# Side-chain replacements in a nanobody designed against SsgA

## The target and its site

The target was SsgA, a sporulation protein from Actinomycetota; the sequence used may represent a single domain of it.

Target sequence: MSVIDDVDLRLVVPGDEGVQLTATLRFEASDPFAVEATFRAGAESISWVLGRDLLADGLHGDCGEGDVRVWPTVDRGRHVVMLQLSSPDGSALLAADATGLDAFLRRTYEAVPLGFEGDHLDLDSVVAKLLT

The binder was a nanobody (VHH) of 114 residues.

Starting sequence: QVQLQESGGGLVQAGGSLRLSCAASGSVEPGASMGWYRQAPGKQREFVAISIMGLSVYAGSVKGRFTISRDNAKNTVYLQMNSLEPEDTAVYYCNVFQNDEDYWGQGTQVTVSA

Modelled complex:
């Protein structure tokens, strides 16, 4: 079972307007702790795997895990969730539409409720990926 | 501690092409974002293109006509500008962003005649 949706974001750059992007969020019930975010710019894309609970916590307060920090704020009069993504290739600051992210996450928790992730986890598939 | 040098500007007729270069020197991190902005007379500086985290992102007004590329070995970013229009006339500035700081070049003039 998959939950897939697009979320509008603004890439924070020098200047007033920033740059509009879209991310496709994907949740698979067989990997219930993770959300894959694919950020697209024309024909190019990059994917990040983000904690589902990290994103959900980020709707309500400042939090972070590894290379990802998440916090809610108001940006240009709209409620957003800030995503700070870091890697050896640099960092990016994104303002995601909070309503869209919240709606996506609610659908994932309807599919696999909090505390019930163990009933859906495909551990053999996860272990196989770690061993390659 | 980053210094930027733009080059490649000039005068071109509408429909023509130019290629801008920006060489960065000093303490440039591999993960720095590199990009291009422009400022026409009497207007605010506006975003043109950025190379960040493996993505090339463009302002809507230049999408499909301009291409940003990057040579990390030379710490150099390029802007290939095709199908130029008089509205592209501006001073083009190189930007490097790293460690929460912006670094700017002095700019190179691009003039597109009708």
């Amino acid at each position: 079972m998959s939950v897939i949706d697009d979320v509008d974001l603004r890439l924070v750059v020098p200047g007033d307007e920033g740059v509009q992007l879209t991310a496709t969020l994907r949740f698979e019930a067989s990997d219930p702790f993770a959300v894959e975010a694919t950020f697209r710019a024309g024909a190019e894309s990059i994917s990040w795997v983000l904690g589902r609970d990290l994103l959900a916590d980020g709707l309500h307060g400042d939090c972070g895990e590894g290379d990802v920090r998440v916090w809610p704020t108001v940006d240009r009069g709209r409620h957003v969730v800030m995503l700070q993504l870091s890697s050896p290739d640099g960092s990016a600051l994104l303002a995601a539409d909070a309503t869209g992210l919240d709606a996506f996450l609610r659908r994932t928790y309807e599919a696999v409720p909090l505390g019930f992730e163990g009933d859906h986890l495909d551990l053999d598939s996860v272990v196989a990926k770690l061993l390659t | 501690q980053v210094q930027l040098q733009e080059s490649g500007g000039g005068l071109v007729q509408a429909g023509g092409s130019l290629r801008l270069s920006c060489a960065a020197s000093g303490s440039v991190e591999p993960g720095a974002s590199m990009g291009w902005y422009r400022q026409a007379p009497g207007k605010q500086r506006e975003f043109v293109a950025i190379s960040i985290m493996g993505l090339s992102v463009y302002a809507g007004s230049v999408k499909g006509r301009f291409t940003i590329s990057r040579d990390n070995a030379k710490n150099t970013v390029y802007l290939q500008m095709n199908s130029l229009e008089p509205e592209d006339t501006a001073v083009y500035y190189c930007n490097v962003f790293q460690n929460d700081e912006d670094y700017w070049g002095q700019g190179t003039q691009v003039t597109v005649s009708a």

Numbering runs sequentially along each chain and follows no antibody scheme. All structures and binding effects described here were inferred by computation, and none was observed experimentally.

The site combined strand residues of SsgA, including Leu11, Val19, Glu44, Ile46, Trp48 and Ala92, with loops spanning Val13 to Asp16 and Ser87 to Gly90. In the starting model, the binder's CDR2 lay against the strands, while its CDR3 and framework met target Pro14. Each candidate was made from, and compared with, the current lead, initially the starting design.

## Candidate 1: Leu55Phe

Replacing CDR2 Leu55 with phenylalanine gave a poorer predicted binder. The leucine had rested against target Glu44, Ser45 and Ile46, whereas the variant could not be placed reliably on SsgA. A rigid aromatic ring may have fitted this stretch less well than a branched aliphatic chain.

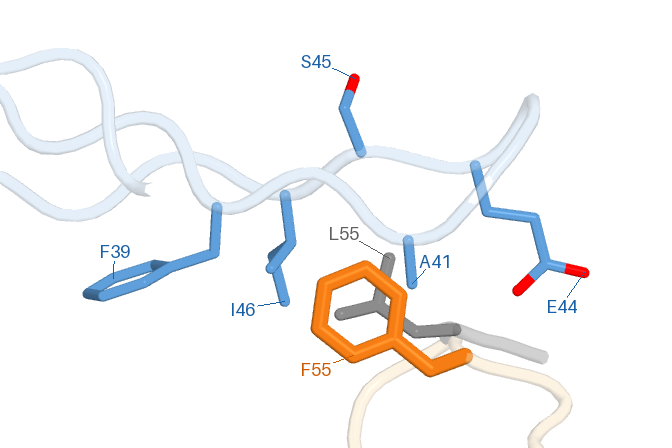
Leu55Phe beside target Glu44, Ser45 and Ile46, with the old side chain in gray, the new one in orange and target residues in blue. These views use one predicted model apiece and draw its polar contacts as dashes; some don't hold up in repeat predictions, and the text doesn't count them.

## Candidate 2: Leu55Ala

Predicted affinity fell with Leu55Ala. The binding geometry again became uncertain, and a methyl group was probably too short to reproduce the leucine's contact with target Glu44 to Ile46.

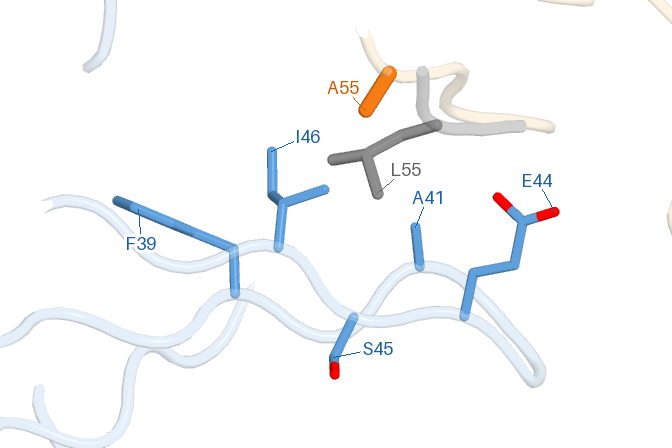
Leu55Ala with target Phe39, Ala41, Glu44, Ser45 and Ile46.

## Candidate 3: Ser56Phe

Ser56Phe, at the next CDR2 position, was less likely to bind, by the model. The serine had hydrogen-bonded to target Glu44 through its backbone and side chain. Phenylalanine has no hydroxyl to offer a carboxylate, which may explain why no dependable complex emerged.

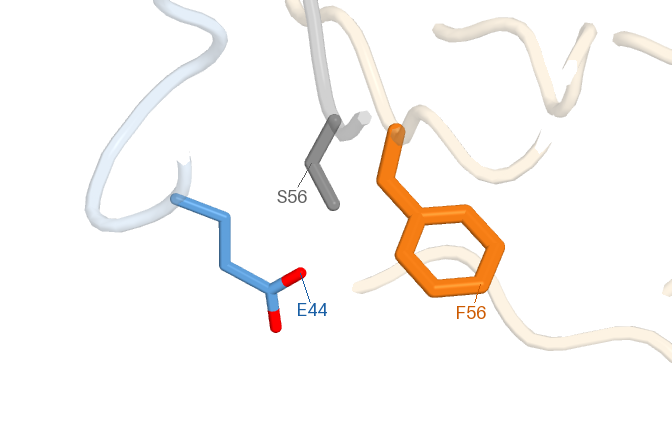
Ser56Phe next to target Glu44.

## Candidate 4: Asp102Leu

Asp102Leu, in CDR3, produced a better predicted binder and became the current lead. Both side chains contacted target Pro14, but leucine plausibly suited the nonpolar proline ring better than a charged group did. Binder Phe97 gained contact with Pro14 as binder Trp104 lost it, and binder Met53 reached target Ile46.

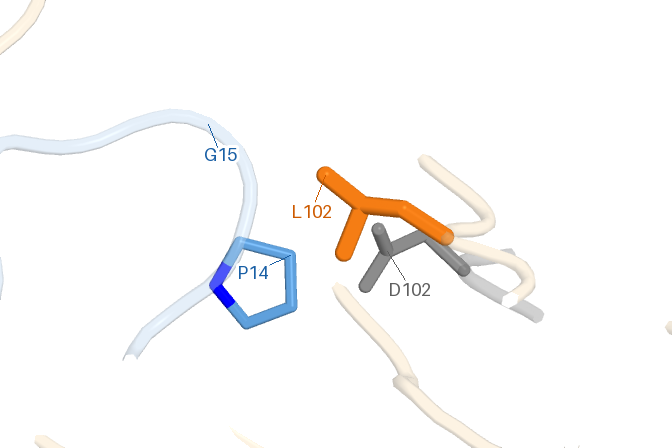
Asp102Leu with target Pro14 and Gly15.

## Candidate 5: Leu55Tyr

With Leu55Tyr, predicted affinity fell sharply. In the current lead, the leucine touched target Ala41 as well as Glu44, Ser45 and Ile46; the tyrosine variant had no well-defined position on the target. As with phenylalanine, the ring was probably the wrong shape.

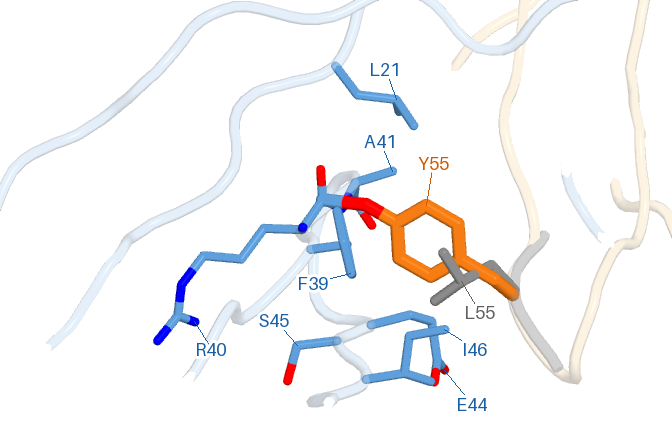
Leu55Tyr among target residues including Ala41, Glu44, Ser45 and Ile46.

## Candidate 6: Gly31Arg + Ser56Thr

Gly31Arg in CDR1, combined with Ser56Thr in CDR2, made a much poorer predicted binder. The glycine had grazed target Gly90 and Ser91, and the serine had bonded to Glu44, but the variant could not be modelled in place with confidence. Arginine may have crowded the target, or threonine's extra methyl may have disturbed the hydrogen bonding; the effects were not separable.

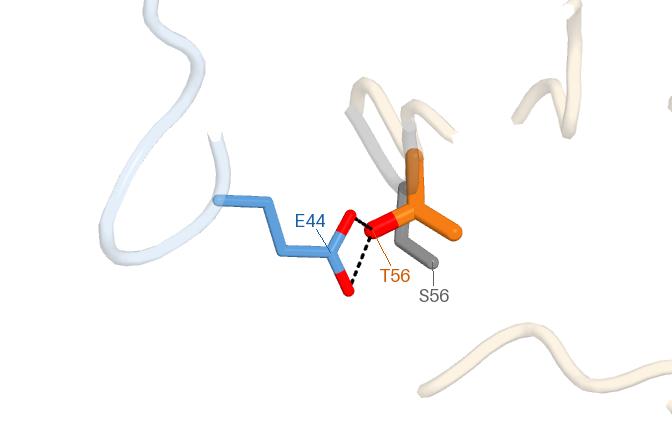
Ser56Thr beside target Glu44.

## Candidate 7: Leu55Asp + Val57Tyr

The CDR2 pair Leu55Asp + Val57Tyr was far less likely to bind, by the model, and its orientation on SsgA was unresolved. Aspartate would put a negative charge near target Glu44, while tyrosine would add bulk where the valine had met target Val19 and Leu21. Either could have been responsible.

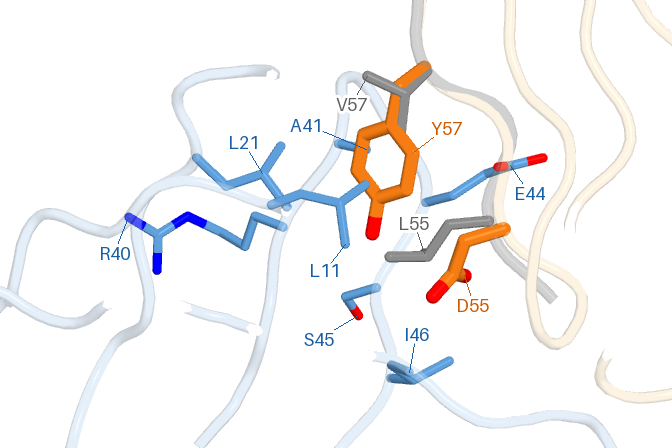
Leu55Asp + Val57Tyr laid onto the earlier design's pose, with target residues including Leu11, Leu21, Glu44 and Ile46.

## Candidate 8: Gly31Thr + Leu55Asp

Predicted affinity dropped steeply for Gly31Thr + Leu55Asp. No trustworthy arrangement replaced the glycine's light contact with target Gly90 and Ser91 or the leucine's fit against Ala41 and Glu44 to Ile46. The aspartate, shared with the preceding candidate, was a reasonable suspect, although it was never tested alone.

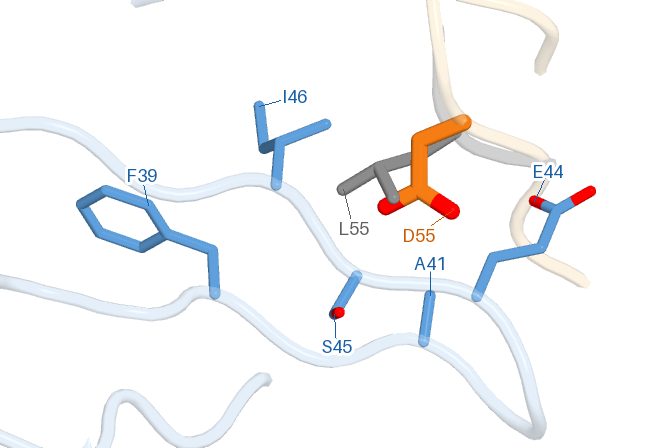
Leu55Asp, from the variant laid onto the earlier design's pose, with target Ala41, Glu44, Ser45 and Ile46.

## Candidate 9: Ile50Phe + Gly54Pro

Ile50Phe + Gly54Pro, both in CDR2, yielded a much poorer predicted binder. The isoleucine had lain against target Val13 and the glycine had brushed Glu44; the variant's contacts could not be assigned reliably. The larger ring might have crowded Val13, and proline might have forced an unsuitable backbone shape on the loop.

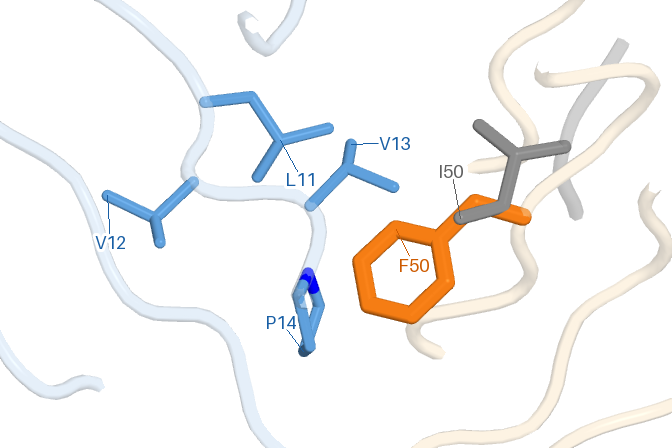
Ile50Phe with target Leu11, Val12, Val13 and Pro14.

## Candidate 10: Val57Arg + Leu102Gly

By the model, binding was far less likely after Val57Arg + Leu102Gly. The pair introduced a charge beside target Val19 and Leu21 and removed the CDR3 side chain that met Pro14. The model settled on no clear complex, perhaps because these nonpolar contacts were given up together.

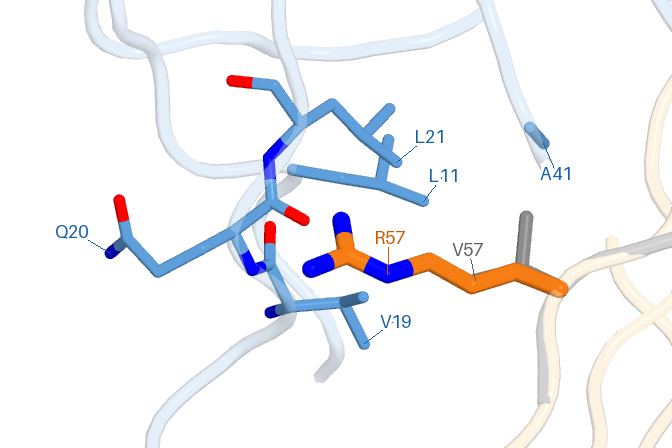
Val57Arg, from the variant laid onto the earlier design's pose, with target Leu11, Val19 and Leu21.

## Candidate 11: Leu102Tyr

Leu102Tyr left predicted affinity essentially unchanged, and leucine was retained. Tyrosine also lay against target Pro14, suggesting that either uncharged, largely nonpolar side chain could serve. Binder Trp104 regained Pro14, while binder Phe97 lost it and binder Met53 lost target Ile46. Reversing these shifts had no evident cost, so they probably did not explain the earlier benefit of Asp102Leu.

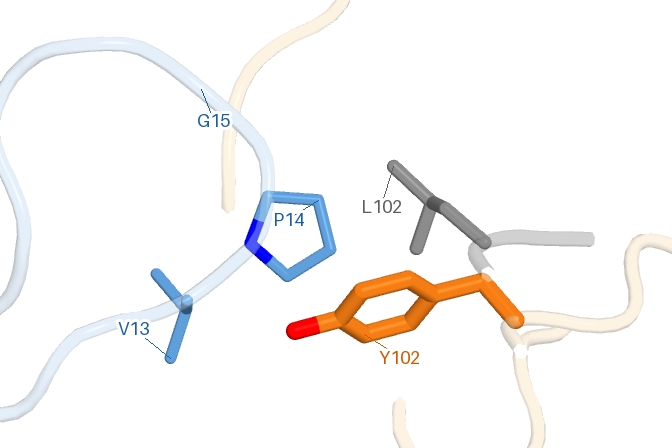
Leu102Tyr with target Val13, Pro14 and Gly15.

## Candidate 12: Ser56Tyr

Ser56Tyr was a poorer predicted binder. The hydrogen bonds to target Glu44 gave way to a marginal contact with Ala41, and binder Met53 lost contact with target Ile46. Tyrosine has a hydroxyl, but probably held it too far from the backbone to stand in for serine.

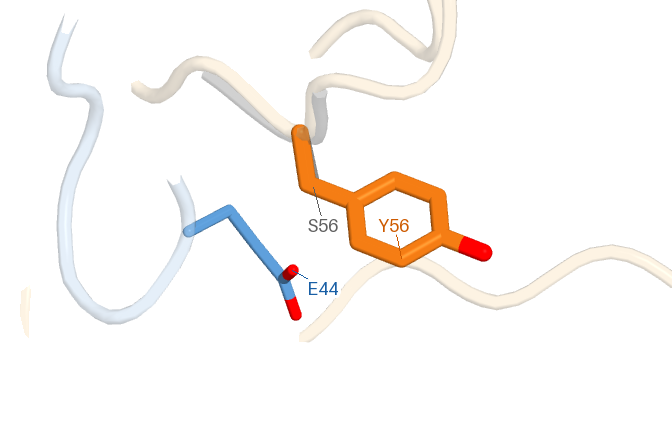
Ser56Tyr beside target Glu44.

## Candidate 13: Gly54Lys + Asn95Val

Predicted affinity rose greatly with Gly54Lys in CDR2 and Asn95Val in CDR3, and this candidate became the current lead. Where the glycine had only skimmed target Glu44, lysine lay against target Asp89 and formed a salt bridge with it. At position 95, neither the outgoing asparagine nor the valine held a consistent target contact. The charge pair was the most visible explanation, but valine may have helped indirectly, and neither replacement was tested alone.

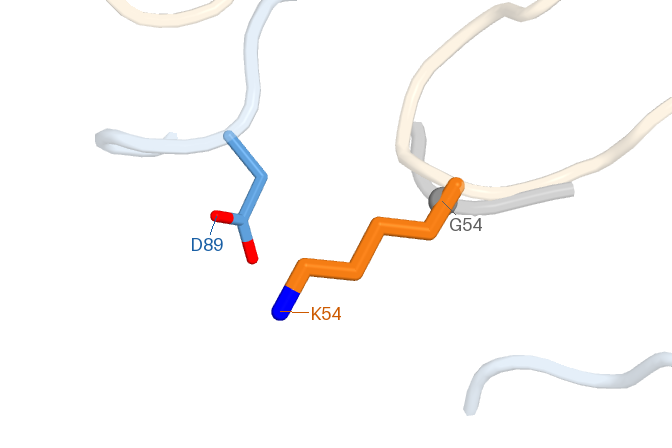
Gly54Lys with target Asp89.

## Candidate 14: Leu55Asn

Leu55Asn was much less likely to bind, by the model, and lacked a credible binding geometry. Asparagine is close to leucine in size and branching, so the result suggested that the surface formed by target Ala41 and Glu44 to Ile46 needed a nonpolar partner as well as a suitable shape.

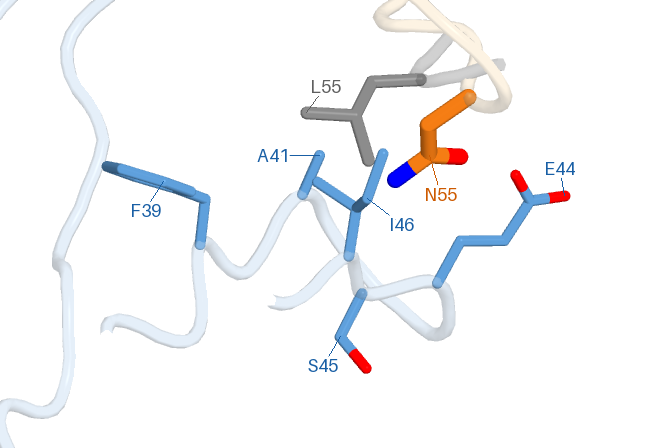
Leu55Asn with target Phe39, Ala41, Glu44, Ser45 and Ile46.

## Candidate 15: Leu55Glu

A large fall in predicted affinity followed Leu55Glu. The leucine's contacts with the same target patch were exchanged for an indeterminate placement. Repulsion from target Glu44 may have contributed, but neutral replacements had also fared poorly, making the loss of leucine's fit the more general explanation.

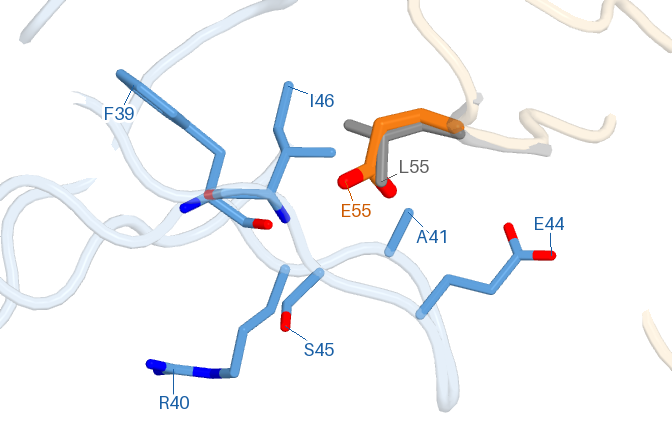
Leu55Glu laid onto the earlier design's pose, with target residues including Ala41, Glu44, Ser45 and Ile46.

## Candidate 16: Ser56Gly

Ser56Gly resulted in a poorer predicted binder. Glycine kept the backbone hydrogen bond to target Glu44 but lost the side-chain bond, and binder Leu55 no longer contacted target Ile46. Smallness alone thus seemed insufficient; the serine hydroxyl may also have helped hold its neighbor in place.

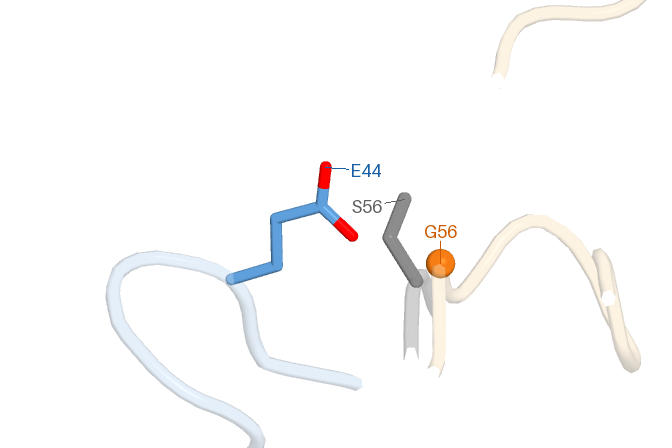
Ser56Gly next to target Glu44.

## Candidate 17: Pro30Phe

Predicted affinity fell markedly when CDR1 Pro30 became phenylalanine. The proline had made only glancing contact with target Pro88, and phenylalanine pressed against it more fully, so the contacts did not explain the loss. Proline may have been supporting the shape of CDR1.

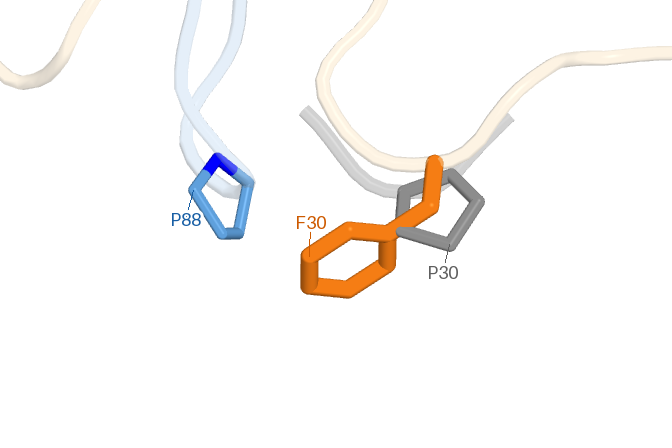
Pro30Phe with target Pro88.

## Candidate 18: Ser33Thr

Ser33Thr, also in CDR1, was more likely to bind, by the model, and was carried forward. The serine had no persistent target contact, and threonine just reached target Ser91. So light a contact hardly accounted for the gain; the branched side chain may have steadied the local backbone.

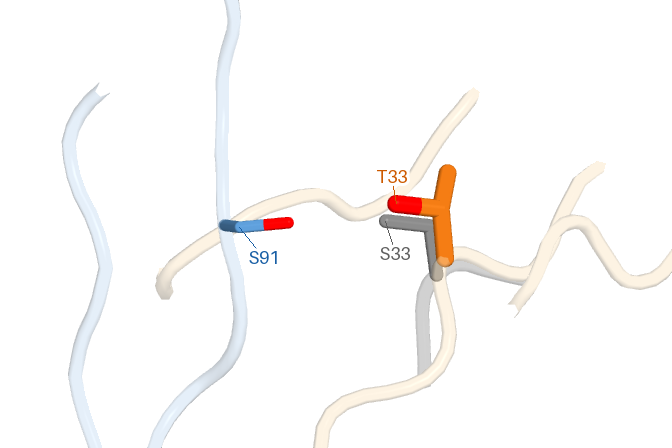
Ser33Thr with target Ser91.

## The final design

The best design overall carried Ser33Thr + Gly54Lys + Asn95Val + Asp102Leu. It was a far better predicted binder than the starting nanobody, and its interface was modelled with confidence.

Final sequence: QVQLQESGGGLVQAGGSLRLSCAASGSVEPGATMGWYRQAPGKQREFVAISIMKLSVYAGSVKGRFTISRDNAKNTVYLQMNSLEPEDTAVYYCVVFQNDELYWGQGTQVTVSA

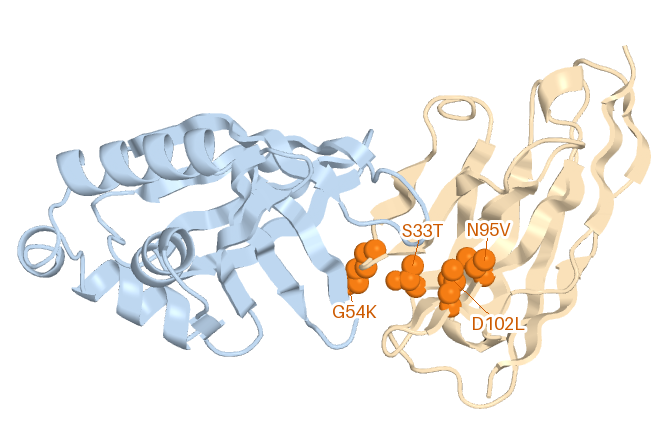
The final complex, with the target in pale blue, the binder in pale orange and side chains that differ from the start as orange spheres.

## What the predictions favored against SsgA

The binder's CDR2 carried most of the modelled interface. The predictions favored leucine at position 55, against target Ala41 and Glu44 to Ile46, and serine at position 56, hydrogen-bonded to Glu44. They also favored lysine at position 54, paired with target Asp89, although it was assessed only alongside binder Val95.

Nonpolar binder residues supplied much of the remainder: Ile50 met target Val13, Ile52 met Leu11 and Ala92, Met53 met Trp48 and Gly90 to Ala92, and Val57 met Leu11 and Val19. From the framework, Phe47 touched target Val13, Asp16 and Val19, and Tyr37 hydrogen-bonded to the backbone of Pro14, whose contact in CDR3 was Phe97. Of these binder positions, only 50 and 57 were varied. Leucine or tyrosine was preferred to aspartate at binder position 102, although Leu102 was not among the final model's main contacts, and threonine was preferred to serine at position 33.

The predictions argued against aromatic, polar, acidic or very small side chains at binder position 55, aromatics or glycine at 56, and phenylalanine in place of Pro30. Larger side chains at 31, 50 and 57, proline at 54, threonine at 56 and glycine at 102 appeared only in unfavorable pairs, so their individual costs remained uncertain.